Q: The target is a PTS EIIB type-3 domain-containing protein from an unclassified Chloroflexota, possibly just one domain of it: MGASADSSAALRVIMVCAGGMSSSLVEGHIRQAAEAVGLALDLRSMSVFELERIDFGLAPAVDVILVAPQVRFLRRSVERRTAPAGIAVLSIEPMDFGMADGEAILHKLLTATGRAPAARA

The starting design is this minibinder: SRRFSDAEADAALRELKSLMRSVLNLVPPGERVRRAERAARSFRRKYEDDPRDARELADAFVEEVRRQA

Folding the sequences together gives this model.
Amino acid sequence: MGASADSSAALRVIMVCAGGMSSSLVEGHIRQAAEAVGLALDLRSMSVFELERIDFGLAPAVDVILVAPQVRFLRRSVERRTAPAGIAVLSIEPMDFGMADGEAILHKLLTATGRAPAARA
Amino acid sequence: SRRFSDAEADAALRELKSLMRSVLNLVPPGERVRRAERAARSFRRKYEDDPRDARELADAFVEEVRRQA
């Protein structure tokens, strides 16, 4: 089974970040971009320590982990943690994060998962 | 500012996870955040020039202790 077995279900995304106002703004802009194209999105932000407490065998499937640029030094550790579950790990480009470009980040998500936006977009 | 290598990130994460277990198991609830802040400062002092990656990880560590306290 691939990373997303049911493409009609919400795309489940975790953003690993440092927190604060910048992360909240980016998170909101990604949600707004998803809403604009009719994509069902389940997006949560968390620290690496919160991520460590998730049992990916028991929790709902996660399709993608986004790694914010402030914590990109953790990307390899995140990949190692999540590889057994087959979860894609993507870095958010510093420019996209700094500009809070939710559309660019969403495009990266859709490209990586093979999901298409709803027809009304 | 200097970035952690993958090996440094792994070692730093293991160290702080071990410290978190120690704080949560050995420190009374009302003292945990202050003890975590002290541990975080000691952790950061090990790195010359206080690199951004060490600061980010130390801050996340304290905040997680606060969340669990």

How does it sit on the target?

A: Mainly through helices 1 and 3. The binder's Leu13, Leu16, Lys17, Met20, Leu57, Ala60, Phe61 and Glu64 gather around the target's Phe49, while its Phe4, Ala9, Asp53 and Leu57 meet the target's Phe73. Salt bridges join binder Asp10, Lys17, Glu64 and Arg67 to target Arg80, Glu52, Arg53 and Glu50, respectively. All structures and binding changes here are computed, not measured, and reflect how a model rates each variant's interface.

Q: What does the mutation S42E do? The binder's Ser42, in helix 2, has no lasting contact with the target.

A: Predicted affinity increases, and this candidate becomes the baseline. Glu42 makes no steady contact either, so the interface offers no explanation for the gain.

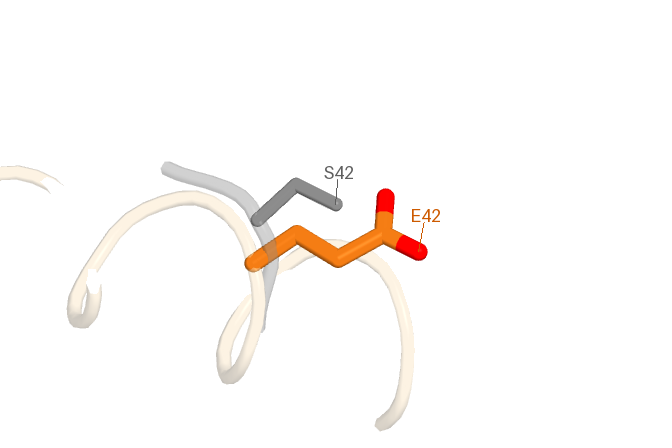
S42E, with no target residue near enough to draw; in the close-ups the old side chain is gray, the new one orange and target residues blue. Throughout, dashed lines are the polar contacts of just the one model drawn; some don't hold up in repeat predictions, and the text doesn't count them.

Q: The binder's Phe4, in the opening loop, rests against the target's Phe73. What about F4Y?

A: It is predicted to destabilize the complex greatly and is not kept. No reliable binding arrangement emerges. Tyrosine adds only a hydroxyl, which may be poorly accommodated here.

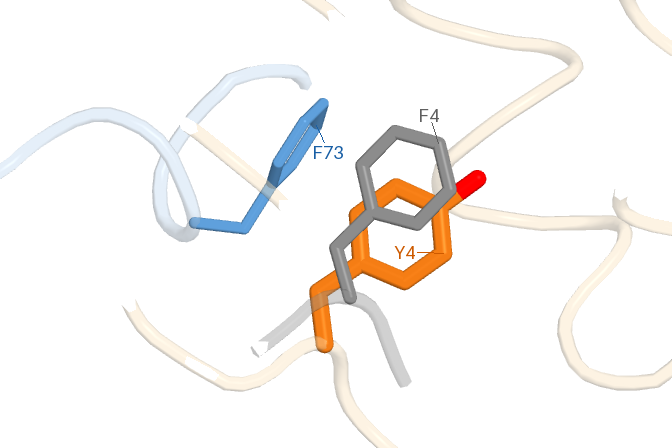
F4Y with the target's Phe73.

Q: In binder helix 3, Ala60 only grazes the target's Ala18 and Phe49. How does A60L fare?

A: Predicted affinity increases sharply, making this the new baseline. Leu60 sits firmly against both residues, probably filling hydrophobic space that a methyl group leaves empty. Elsewhere, binder Asp10 gains a hydrogen bond to target Ser77, and binder Glu64 loses one to target Ser47.

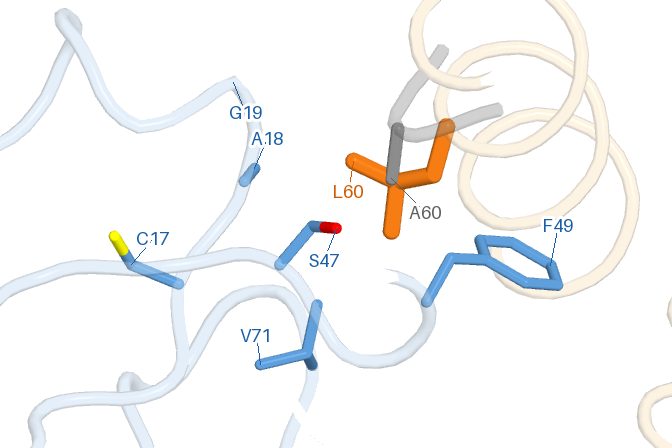
A60L among target residues including Ala18, Phe49 and Val71.

Q: Leu57, on the same binder helix, touches the target's Phe49, Phe73 and Leu74. What happens with L57K?

A: Predicted affinity falls steeply, so leucine stays. The candidate has no dependable placement on the target. Lysine would bring a charge into a hydrophobic cluster, where shedding its water is likely costly.

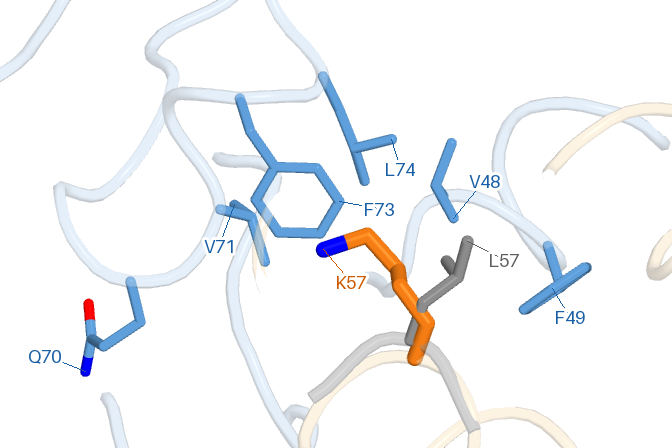
L57K laid onto the baseline's pose, near target residues including Phe49, Phe73 and Leu74.

Q: The binder's Glu64, also in helix 3, leans on target Phe49 and forms a salt bridge with Arg53, though it lies near the like-charged Glu50. And E64W?

A: The complex is predicted to be much less stable, and the baseline stands. How this candidate would sit is uncertain. Tryptophan cannot form the salt bridge, and its bulk may crowd the site.

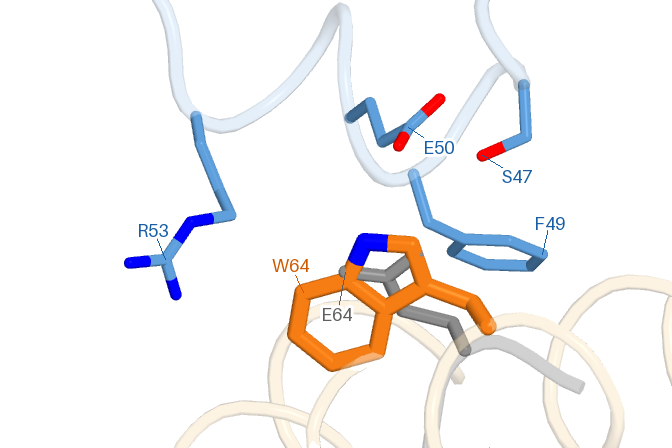
E64W with the target's Ser47, Phe49, Glu50 and Arg53.

Q: Asp53 in binder helix 3 lies against the target's Phe73. What follows from D53L?

A: A large decrease in predicted affinity rules it out. Leu53 still touches Phe73, but the surroundings shift. The binder's Phe4 leaves Phe73, its Asp6 leaves Arg76, and its Arg14 approaches the like-charged Arg80. New contacts from binder Leu13 to Leu74 and binder Arg52 to Phe73 apparently fail to compensate, as does Arg3 moving away from target Arg72. Aspartate may help hold the opening loop in place.

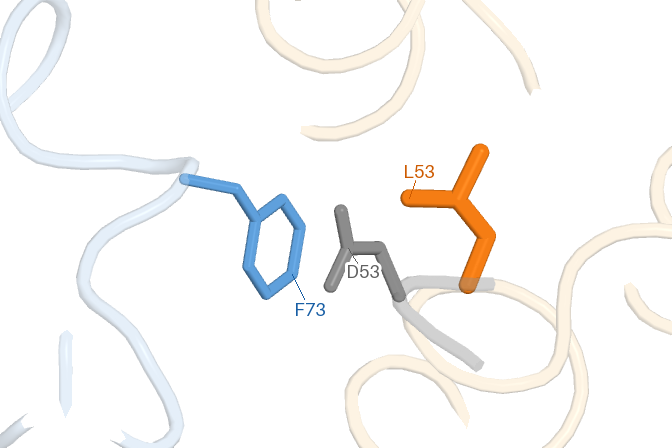
D53L beside the target's Phe73.

Q: The binder's Phe61, in helix 3, contacts the target's Phe49. What does F61Q do?

A: It is predicted to destabilize the complex severely, and Phe61 remains. No trustworthy pose is found. A polar amide is probably a poor substitute for a ring against Phe49, and it may also weaken the binder's own core.

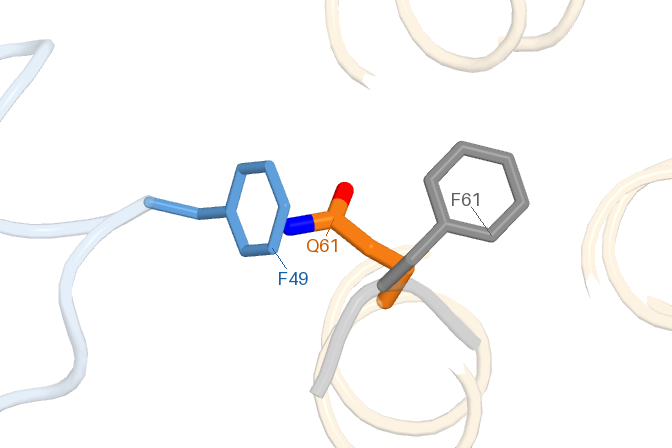
F61Q laid onto the baseline's pose, with the target's Phe49.

Q: Back to binder Glu64, which touches target Phe49 and sits near both Arg53 and Glu50. What about E64K?

A: Predicted affinity decreases greatly, so the mutation is dropped. The binding arrangement is again unresolved. Lysine could in principle pair with Glu50, but it would face the positive Arg53. Both replacements remove the salt bridge to Arg53, suggesting that this pairing matters.

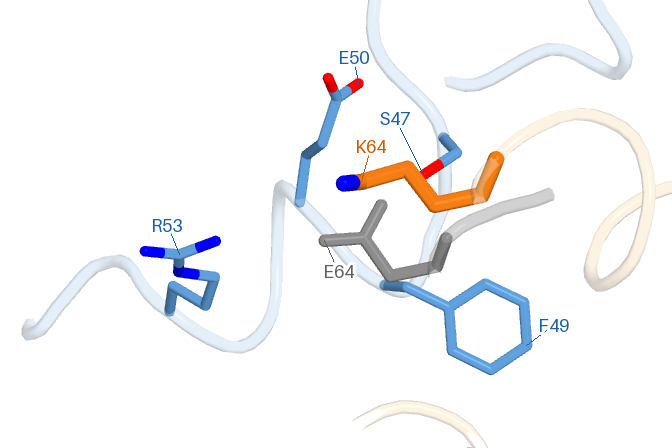
E64K with the target's Ser47, Phe49, Glu50 and Arg53.

Q: In binder helix 1, Leu16 nestles against the target's Phe49. How does L16N do?

A: The prediction is a far less stable complex, leaving the baseline as it is. The candidate finds no convincing position. Asparagine is shorter, polar and less suited to helices, so it likely undermines the hydrophobic cradle around Phe49.

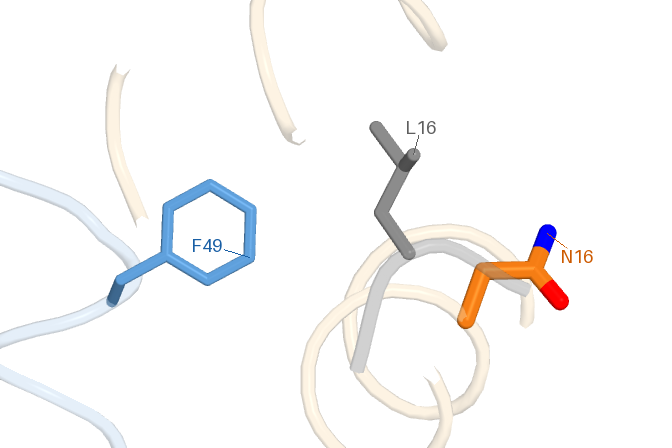
L16N laid onto the baseline's pose, with the target's Phe49.

Q: Binder Glu56, in helix 3, starts out against the target's Gln70 and in this baseline touches Phe73. What is the effect of E56T?

A: This one is predicted to stabilize the complex, and it joins S42E and A60L in the baseline. Thr56 also touches Phe73, so no new partner accounts for the gain. A compact, uncharged side chain may simply suit the edge of that ring better.

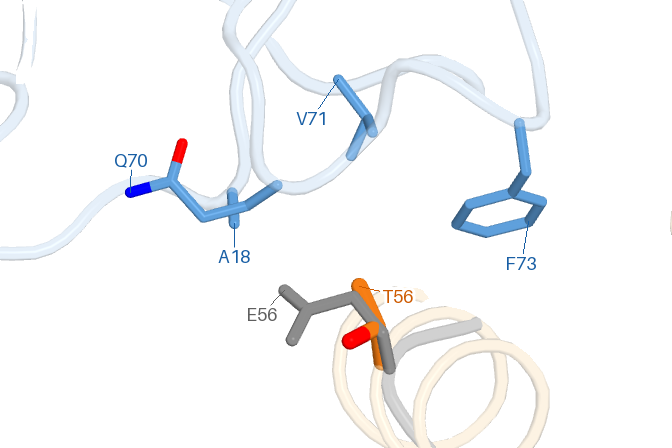
E56T with the target's Ala18, Gln70, Val71 and Phe73.

Q: The binder's Glu48 is in a loop, without persistent target contact. What about E48A?

A: Predicted affinity is essentially unchanged, and the mutation is not adopted. Ala48 also stays clear of the target, consistent with a position that contributes little to the interface.

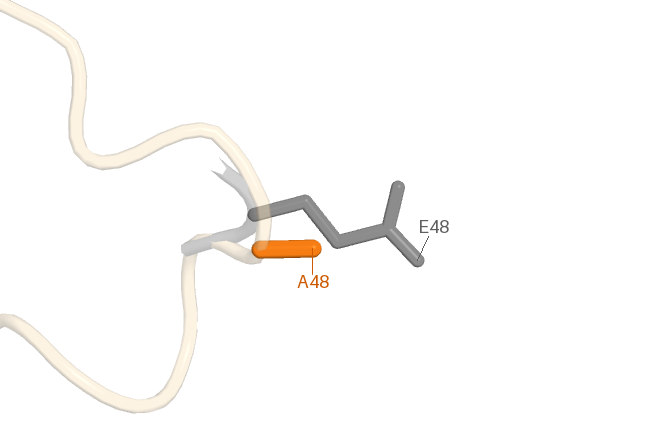
E48A, with no target residue close enough to show.

Q: Asp10 in binder helix 1 has a hydrogen bond to target Ser77 and a salt bridge with Arg80. What happens with D10A?

A: Predicted affinity holds about steady, so the baseline keeps Asp10. Ala10 only brushes those residues. The lost polar interactions seem to be worth little, perhaps because water competes for them at the rim.

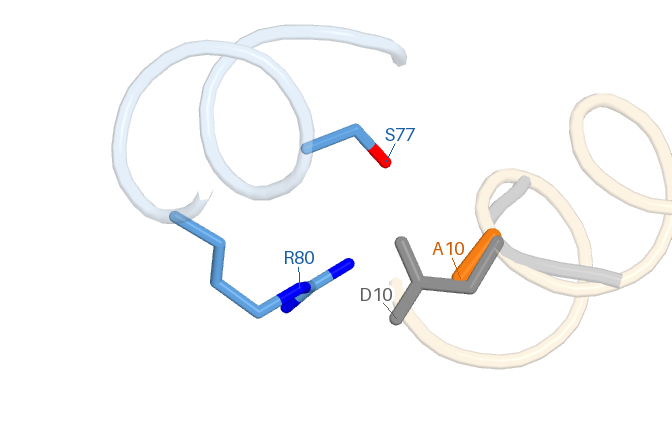
D10A with the target's Ser77 and Arg80.

Q: Binder Phe4 still rests on target Phe73. How does F4Y fare now that Leu60 and Thr56 are present?

A: Predicted affinity again drops heavily, and phenylalanine is retained. This time there is a modelled pose, with Tyr4 against Phe73, so the contacts do not explain the loss. The results in both backgrounds suggest that the hydroxyl is unwelcome.

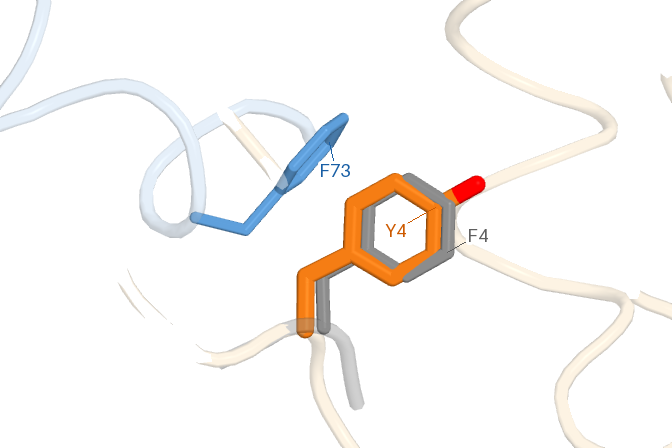
F4Y in the updated baseline, with the target's Phe73.

Q: The binder's Arg3, in the opening loop, is near target Arg72 in the starting design but has no stable contact in this baseline. What does R3E do?

A: It leaves the predicted stability about the same and is not carried forward. Glu3 touches Arg72 and Phe73 and forms a salt bridge with Arg72. An exposed pairing at a probably mobile chain end may add little.

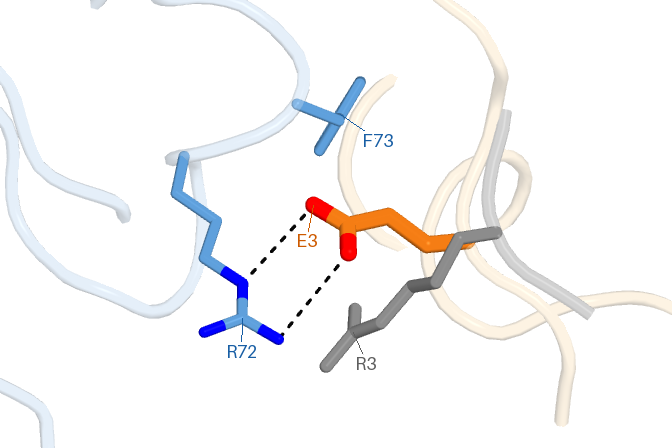
R3E with the target's Arg72 and Phe73.

Q: Binder Leu60 sits against the target's Ala18 and Phe49. What comes of the reversal, L60A?

A: Predicted affinity decreases sharply, so Leu60 stays. Ala60 reaches Phe49 but loses Ala18, and binder Leu57 loses target Leu74. Binder Glu64 regains its hydrogen bond to Ser47 and binder Leu13 touches Glu52, apparently without making up the difference. This supports the idea that leucine fills useful space.

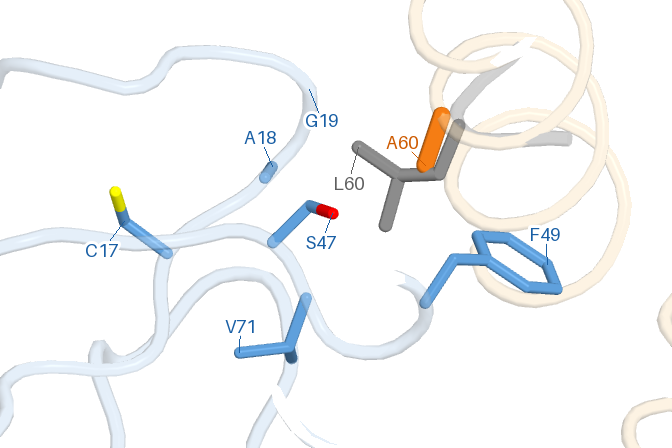
L60A among target residues including Ala18, Phe49 and Val71.

Q: And R3H, at the binder's Arg3, which has no regular partner on the target?

A: There is no appreciable change in predicted affinity, and Arg3 remains. His3 forms no lasting contact either. Together with R3E, this suggests a tolerant position.

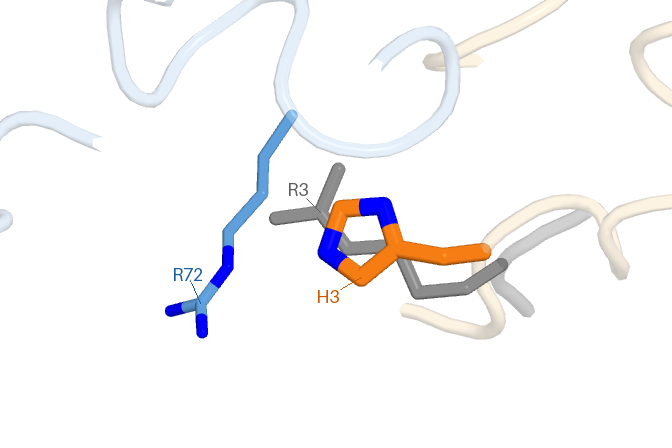
R3H with the target's Arg72.

Q: Which design is best overall?

A: The one carrying S42E, E56T and A60L: SRRFSDAEADAALRELKSLMRSVLNLVPPGERVRRAERAAREFRRKYEDDPRDARTLADLFVEEVRRQA

Its interface is modelled with confidence, and its predicted affinity is far above that of the starting design.

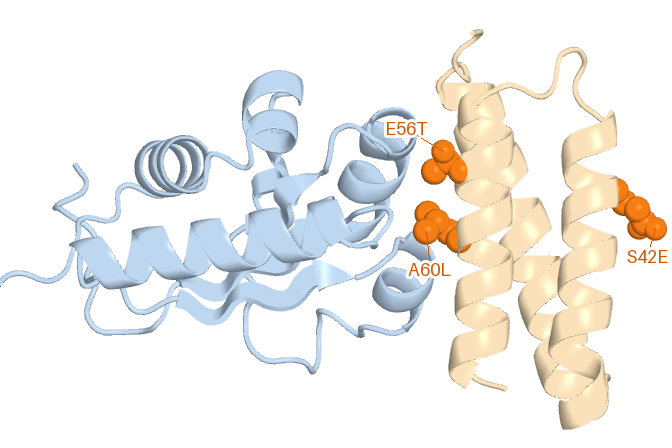
The whole final complex, with the target pale blue, the binder pale orange and the side chains that differ from the start as orange spheres.

Q: What does this target want from a binder?

A: The predictions favor hydrophobic enclosure of the target's Phe49 and Phe73. On the binder, that means leucine at 16 and phenylalanine at 61 against Phe49, leucine at 57 spanning both rings, and leucine at 60 reaching to the target's Ala18. Around Phe73 they prefer phenylalanine at 4, aspartate at 53 and threonine at 56. They also favor glutamate at 64, facing the target's Arg53, and glutamate at 42, for reasons the contacts do not reveal.

They disfavor polar or charged replacements at 16, 57 and 61, alanine at 60, tyrosine at 4, leucine at 53, and tryptophan or lysine at 64. Binder positions 3, 10 and 48 tolerate the changes tried, so gaining or losing a peripheral salt bridge is expected to matter much less than a close fit around the target's aromatic rings.